The target is the DnaB-like helicase N-terminal domain-containing protein from Rhodococcus.

Target sequence: MSTPTIRPVGVQNPAAEVLLIGSLLWASTEDVAGAVQWIEPDDLESAALQEILAAMKRLSKSGSATNTTVVHDELRRCGGLSGHRGQLVNKALADATTSGASDLMVRPYAAAVVAEAYRRRYRSLAESLIEFADTLPEVELMPYLTDIGTKCRKHSERLAALRGEL

Starting minibinder sequence: MDREIFEEFKREMRKYAQYDPEAAELLEELERAEGAGDEEKVVSTIRKALAAMEYEGGSAAANDRERKKHRKRAMKLAVKLLAQQ

All structures and binding effects described here were computed rather than measured.

## Trial 1: D20S

The binder's loop residue Asp20 had no stable target contact. Modelling suggested that D20S enhanced target recognition, and the variant became the baseline. Ser20 also made no contact, although binder Tyr55 gained a hydrogen bond to target Arg158 and other contacts shifted. Any benefit was presumably indirect.

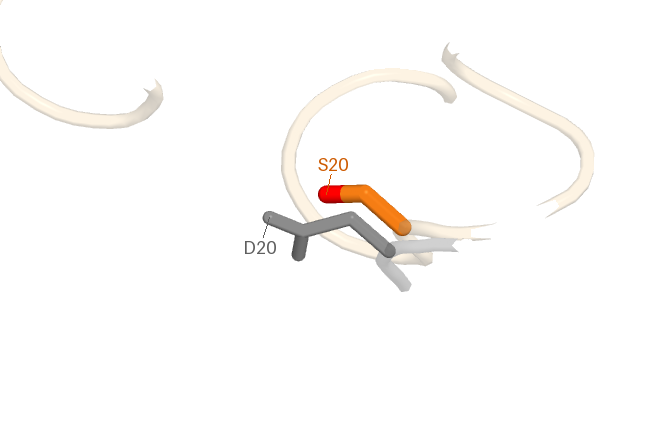
D20S, with no target residue close enough to draw; close-ups show old side chains in gray, new ones in orange and target residues in blue. Each close-up shows one of several predicted models, with close polar atoms joined by dashes; the discussion ignores those that don't recur across predictions.

## Trial 2: K80A

Lys80, in the binder's helix 4, lacked a lasting target contact. K80A compromised predicted affinity and was discarded. Ala80 made no contact either, leaving the decline unexplained.

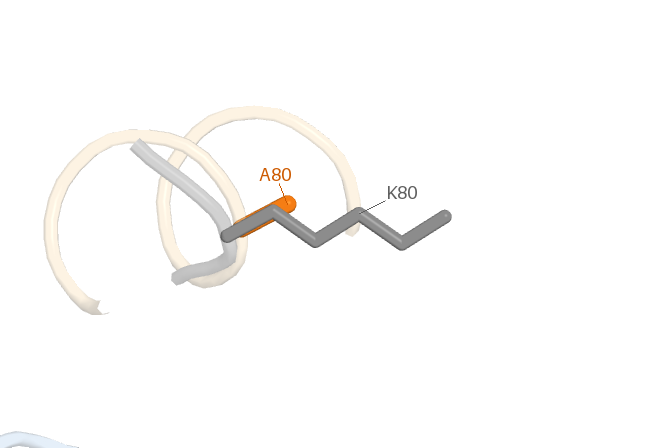
K80A, with no target residue near enough to show.

## Trial 3: E22A, S59E and V79I

Binder Glu22, in helix 2, formed a salt bridge with target Lys151. The binder's loop residue Ser59 hydrogen-bonded to the target's Asp42 backbone, and its Val79, in helix 4, lay against Phe132, Thr135 and Leu136. With all three replacements, the binder was predicted to bind far worse. Ala22 lost the bridge, Glu59 only grazed target Glu45, and Ile79 retained only Phe132. Any of these losses could have contributed.

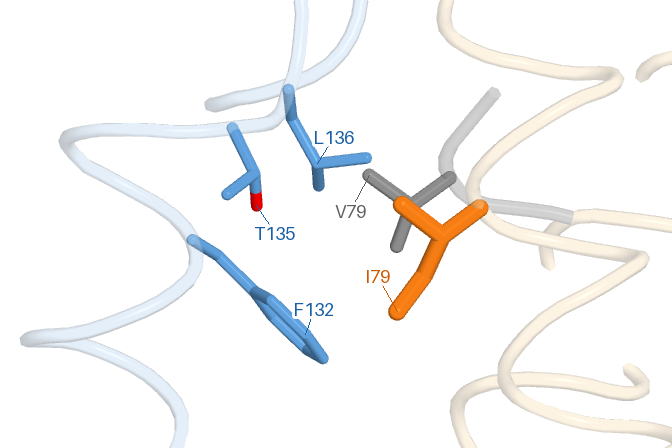
V79I with target Phe132, Thr135 and Leu136.

## Trial 4: A60S and A61R

In the loop after the binder's helix 3, Ala60 brushed target Glu45 and Ala61 had no stable contact. Introducing A60S and A61R raised predicted binding, and both entered the baseline. Ser60 hydrogen-bonded to target Gln50, Arg61 formed a salt bridge with Glu45, and the binder's Gly58 gained a backbone hydrogen bond with target Arg121. Polar side chains probably suited this polar, acidic patch, although their effects were not separated.

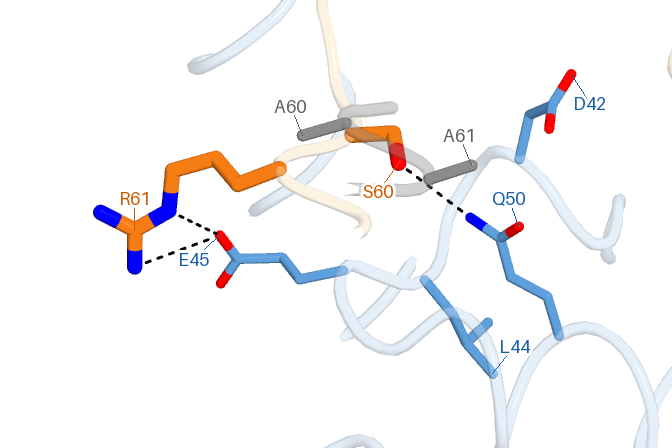
A60S and A61R with target Asp42, Leu44, Glu45 and Gln50.

## Trial 5: D64Q and K80A

The binder's loop residue Asp64 formed a salt bridge with target Arg85, while its Lys80 had no target partner. The computed effect of D64Q and K80A on binding was a large reduction from the baseline. Neither new residue held a contact. Removing the charge opposite Arg85 may have been costly, but K80A had already been unfavorable alone.

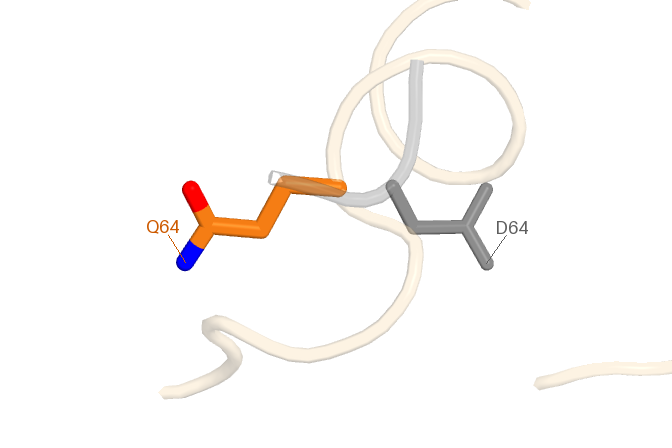
D64Q, with the old binder superimposed on the new pose and no target residue within drawing range.

## Trial 6: G58S and N63Y

In the same binder loop, Gly58 shared a backbone hydrogen bond with target Arg121, and Asn63 skimmed target Ala47. Predicted affinity following G58S and N63Y fell far below the baseline. Tyr63 lay against target Ala47, Arg85 and Leu88 and hydrogen-bonded to the Ala48 backbone, but the binder's positions 58 and 59 lost their backbone bonds to Arg121 and Asp42. The new contacts may have come at the cost of displacing the loop.

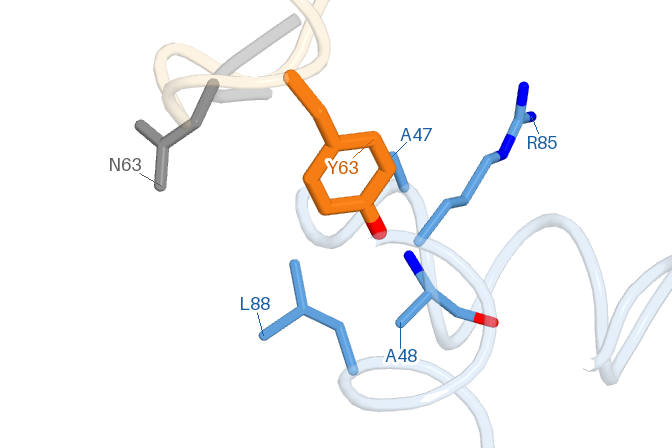
N63Y with target Ala47, Ala48, Arg85 and Leu88, the old binder superimposed on the new pose.

## Trial 7: E54V

Glu54, in the binder's helix 3, hydrogen-bonded to target Ser124, Ser128 and the Leu125 backbone and rested against Leu125 and Ile148. The model suggested that E54V left recognition about the same, and the baseline was kept. Val54 contacted target Ser128, Phe132 and Ile148. Nonpolar packing apparently offset the lost hydrogen bonds in this partly hydrophobic site.

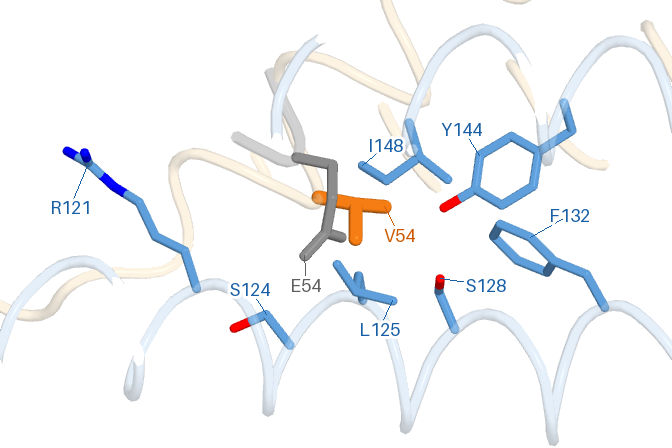
E54V with target Ser124, Leu125, Ser128, Phe132 and Ile148.

## Trial 8: Y55N

Tyr55, in the binder's helix 3, lay against target Arg121, Lys151 and His155 and hydrogen-bonded to Arg121, His155 and Arg158. Y55N severely compromised predicted affinity, and the variant could not be reliably placed on the target. Asparagine can form hydrogen bonds, but probably lacked the reach and broad aromatic surface needed between these long, basic side chains.

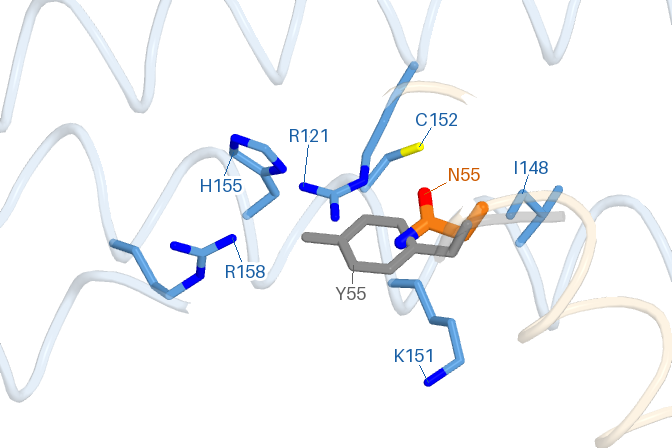
Y55N superimposed on the earlier pose, with target Arg121, Lys151, His155 and Arg158.

## Trial 9: E22Y and S60K

Binder Glu22 paired with target Lys151, and binder Ser60 hydrogen-bonded to target Gln50. With E22Y and S60K in place, the binder was expected to bind much worse. Tyr22 made only glancing contact with Lys151, and Lys60 rested against target Glu45 without forming a salt bridge. Both original polar interactions were lost, and either loss may have mattered.

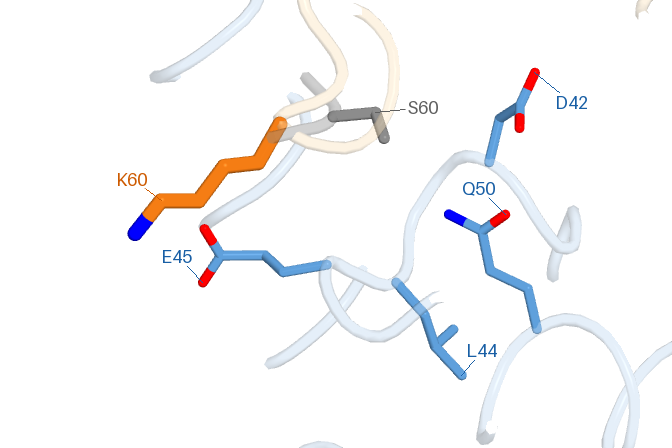
S60K with target Asp42, Leu44, Glu45 and Gln50.

## Trial 10: K48A, A51L and Q85I

In the binder's helix 3, Lys48 grazed target Asp147 and Ala51 sat against Asp147 and Ile148. The binder's terminal Gln85 brushed target Glu140. Introducing the three replacements sharply lowered predicted binding, and no dependable binding arrangement emerged. Leucine may have been too large for the space that alanine occupied, although it was not tested alone.

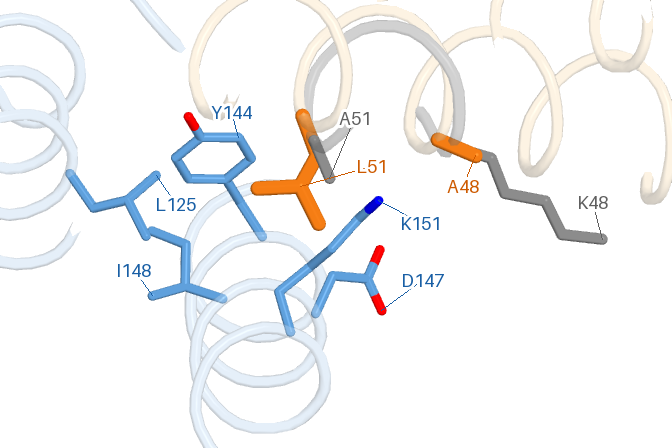
A51L and K48A with target Tyr144, Asp147, Ile148 and Lys151.

## Trial 11: R3E, E54V and G58Q

Arg3, in the binder's helix 1, had no stable target contact. Its Glu54 hydrogen-bonded to target Ser124, Ser128 and the Leu125 backbone, and its Gly58 to the Arg121 backbone. The predicted effect of the three replacements on binding was an improvement, and they joined the baseline.

Val54 nestled against target Ser124, Ser128, Phe132 and Ile148, Gln58 just reached Ser124, and Glu3 made no contact. Binder Arg47 and Ala51 gained packing against target Tyr144. Because E54V alone had been neutral, the gain probably required at least one other replacement. It also came despite the loss of the loop's backbone bonds to target Arg121 and Asp42, suggesting that these were dispensable here.

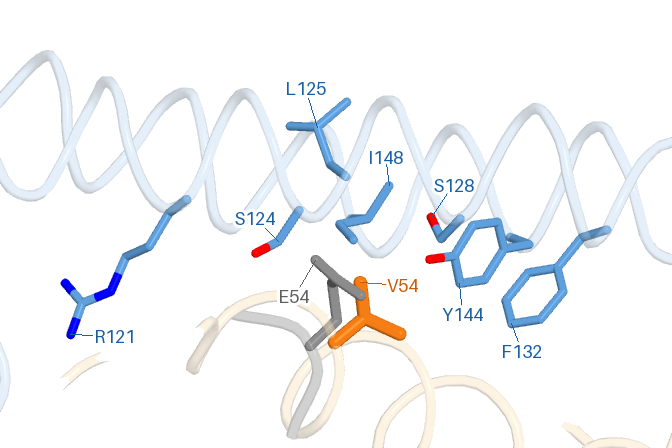
E54V with target Ser124, Ser128, Phe132, Tyr144 and Ile148.

## Trial 12: E22F and R47M

Binder Glu22 paired with target Lys151. Arg47, in the binder's helix 3, formed a salt bridge with target Glu140 and lay along Pro143, Tyr144 and Asp147. Computed affinity following E22F and R47M decreased greatly, and the binder's placement became uncertain. Neither uncharged residue could form a salt bridge, which plausibly removed two anchors at once.

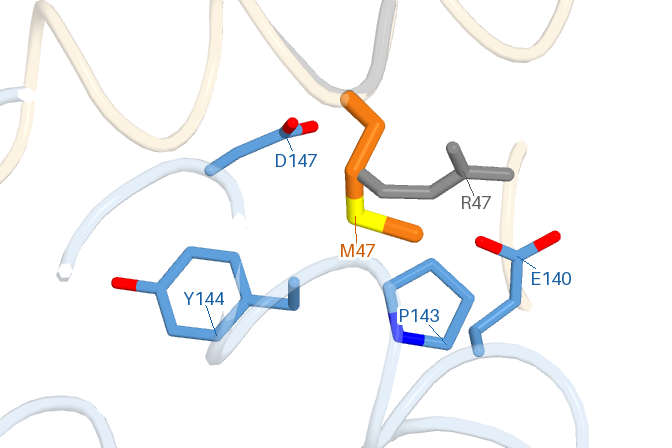
R47M superimposed on the earlier pose, with target Glu140, Pro143, Tyr144 and Asp147.

## Trial 13: E22Y and A51M

Binder Glu22 held its bridge to target Lys151, while binder Ala51 fitted against target Tyr144, Asp147 and Ile148. Modelling suggested that E22Y and A51M strongly hindered recognition. Tyr22 again lost the bridge. Met51 additionally reached Lys151, but binder Val54 lost target Ile148, and binder Tyr55 lost Cys152 and His155. Methionine may have pushed helix 3 away, although the missing charge could also explain the decline.

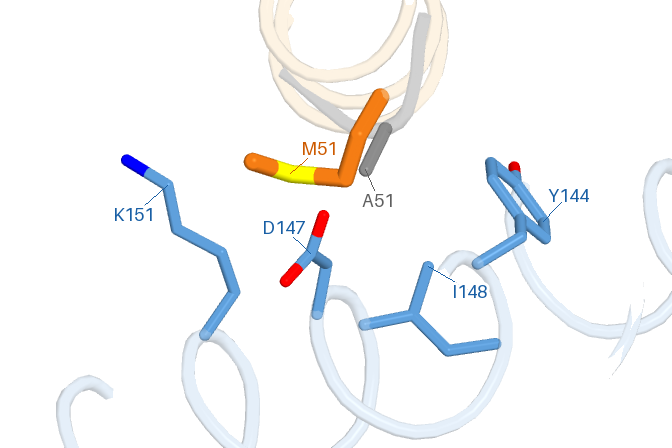
A51M with target Tyr144, Asp147, Ile148 and Lys151.

## Trial 14: A51V, Y55F and R61S

Binder Ala51 contacted target Tyr144, Asp147 and Ile148. Binder Tyr55 lay among target Arg121, Ile148, Lys151, Cys152 and His155, hydrogen-bonding to the last, while binder Arg61 now only brushed Glu45. The three replacements compromised predicted affinity.

Val51 added contact with Lys151, and Ser61 grazed Glu45 and Gln50. Phe55 kept most of the ring's packing but lost Ile148 and the hydrogen bond to His155. The retained ring may explain why the decline was milder than with Y55N, while the missing hydroxyl or extra bulk at position 51 could account for the loss.

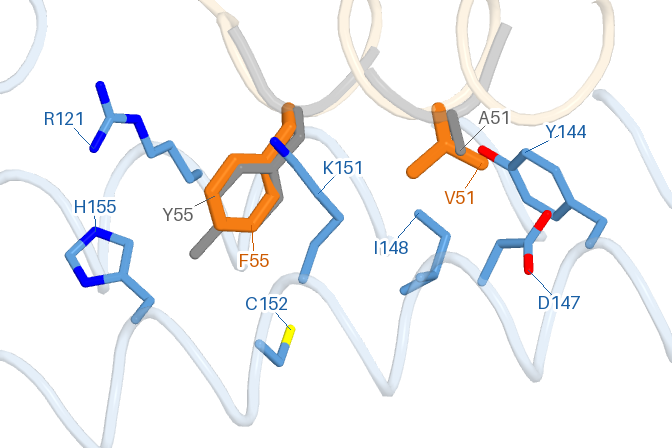
Y55F and A51V with target Arg121, Tyr144, Ile148, Lys151 and His155.

## Trial 15: V54T

Binder Val54 packed against target Ser124, Ser128, Phe132 and Ile148. With V54T in place, the binder was predicted to bind far worse. Thr54 kept Ile148 but lost the other contacts and hydrogen-bonded to target Tyr144, against which binder Arg47 and Ala51 no longer packed. Since the longer glutamate had been tolerated, polarity alone was an unlikely cause. The short-reaching hydroxyl may instead have disturbed the fit around Tyr144.

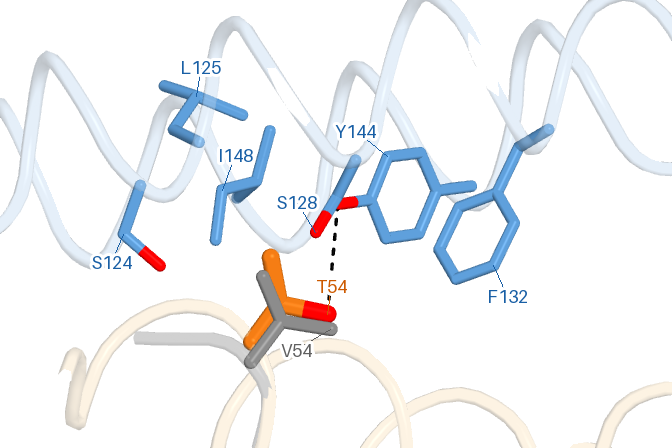
V54T with target Ser124, Ser128, Phe132, Tyr144 and Ile148.

## Trial 16: R47H, L50F and R61Y

Binder Arg47 paired with target Glu140, its helix 3 neighbor Leu50 lay against target Phe132 and Tyr144, and binder Arg61 skimmed Glu45. Introducing the three replacements greatly lowered predicted binding and left no reliable model of the complex. Histidine, shorter and mostly neutral, probably could not maintain the salt bridge, and phenylalanine may have crowded the target's aromatic rings. No single cause was isolated.

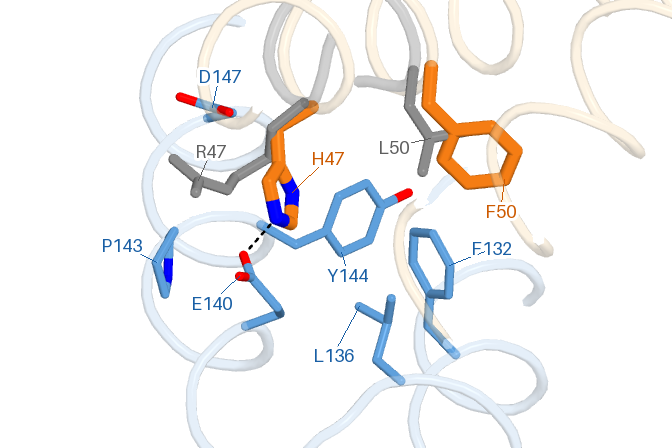
R47H and L50F with target Phe132, Glu140, Pro143 and Tyr144.

## Trial 17: E22D and R47M

Binder Glu22 and Arg47 formed salt bridges with target Lys151 and Glu140, respectively. The computed effect of E22D and R47M on binding was a large reduction. Asp22 preserved its bridge, whereas Met47 lay against target Glu140, Pro143 and Tyr144 without a charge to pair. This pointed to the loss of arginine as the likelier cause, although a cost from the shorter aspartate was not excluded.

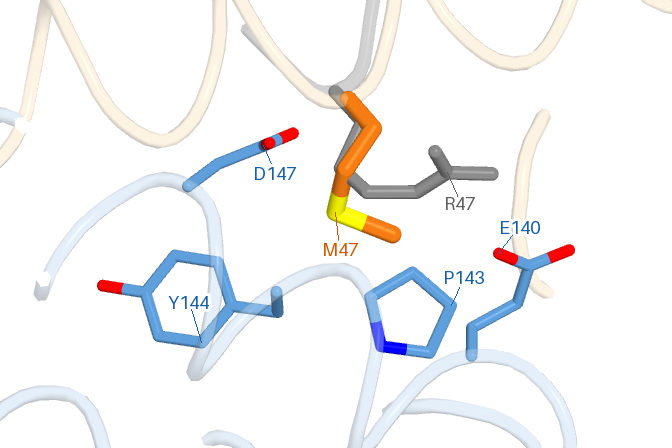
R47M with target Glu140, Pro143, Tyr144 and Asp147.

## Final design and target preferences

The best design came from trial 11 and carried R3E, D20S, E54V, G58Q, A60S and A61R. It was predicted to bind far better than the starting design, with a confidently modelled interface.

Final sequence: MDEEIFEEFKREMRKYAQYSPEAAELLEELERAEGAGDEEKVVSTIRKALAAMVYEGQSSRANDRERKKHRKRAMKLAVKLLAQQ

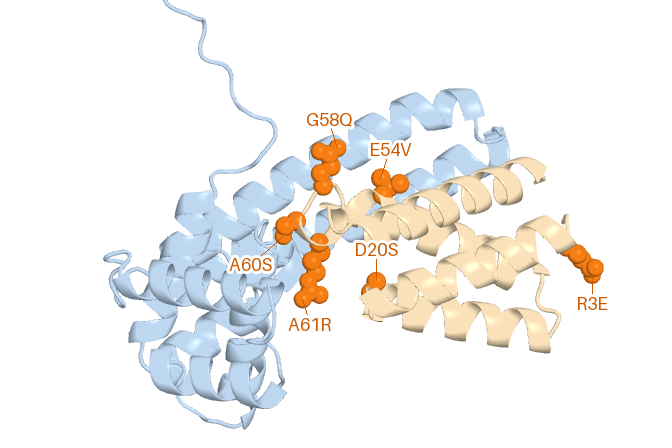
The final complex, with the target in pale blue, the binder in pale orange and side chains differing from the start as orange spheres.

The predictions favored an interface carried by the binder's helix 3. Leu50 and Val54 supplied aliphatic surface against the target's Phe132, Tyr144 and Ile148, with glutamate also tolerated at position 54. Small Ala51 fitted close to the target helix, and Tyr55 provided an aromatic ring between target Arg121, Lys151 and His155 and a hydroxyl for His155. From helix 4, Val79 and Leu82 covered target Phe132 and Leu136.

Around this core, the models favored complementary charges, with binder Arg47 opposite target Glu140 and an acidic residue at binder position 22 opposite Lys151. Binder Arg67 also paired with target Asp42 but was never varied. Ser60 and Arg61 helped as a pair when introduced, although their bonds did not persist in the final model.

The clearest replacements to avoid were Y55N, V54T and K80A, each predicted to weaken binding on its own. Enlarging Ala51 and removing the charge at binder position 22 or 47 were also consistently disfavored, though only ever tested alongside other replacements.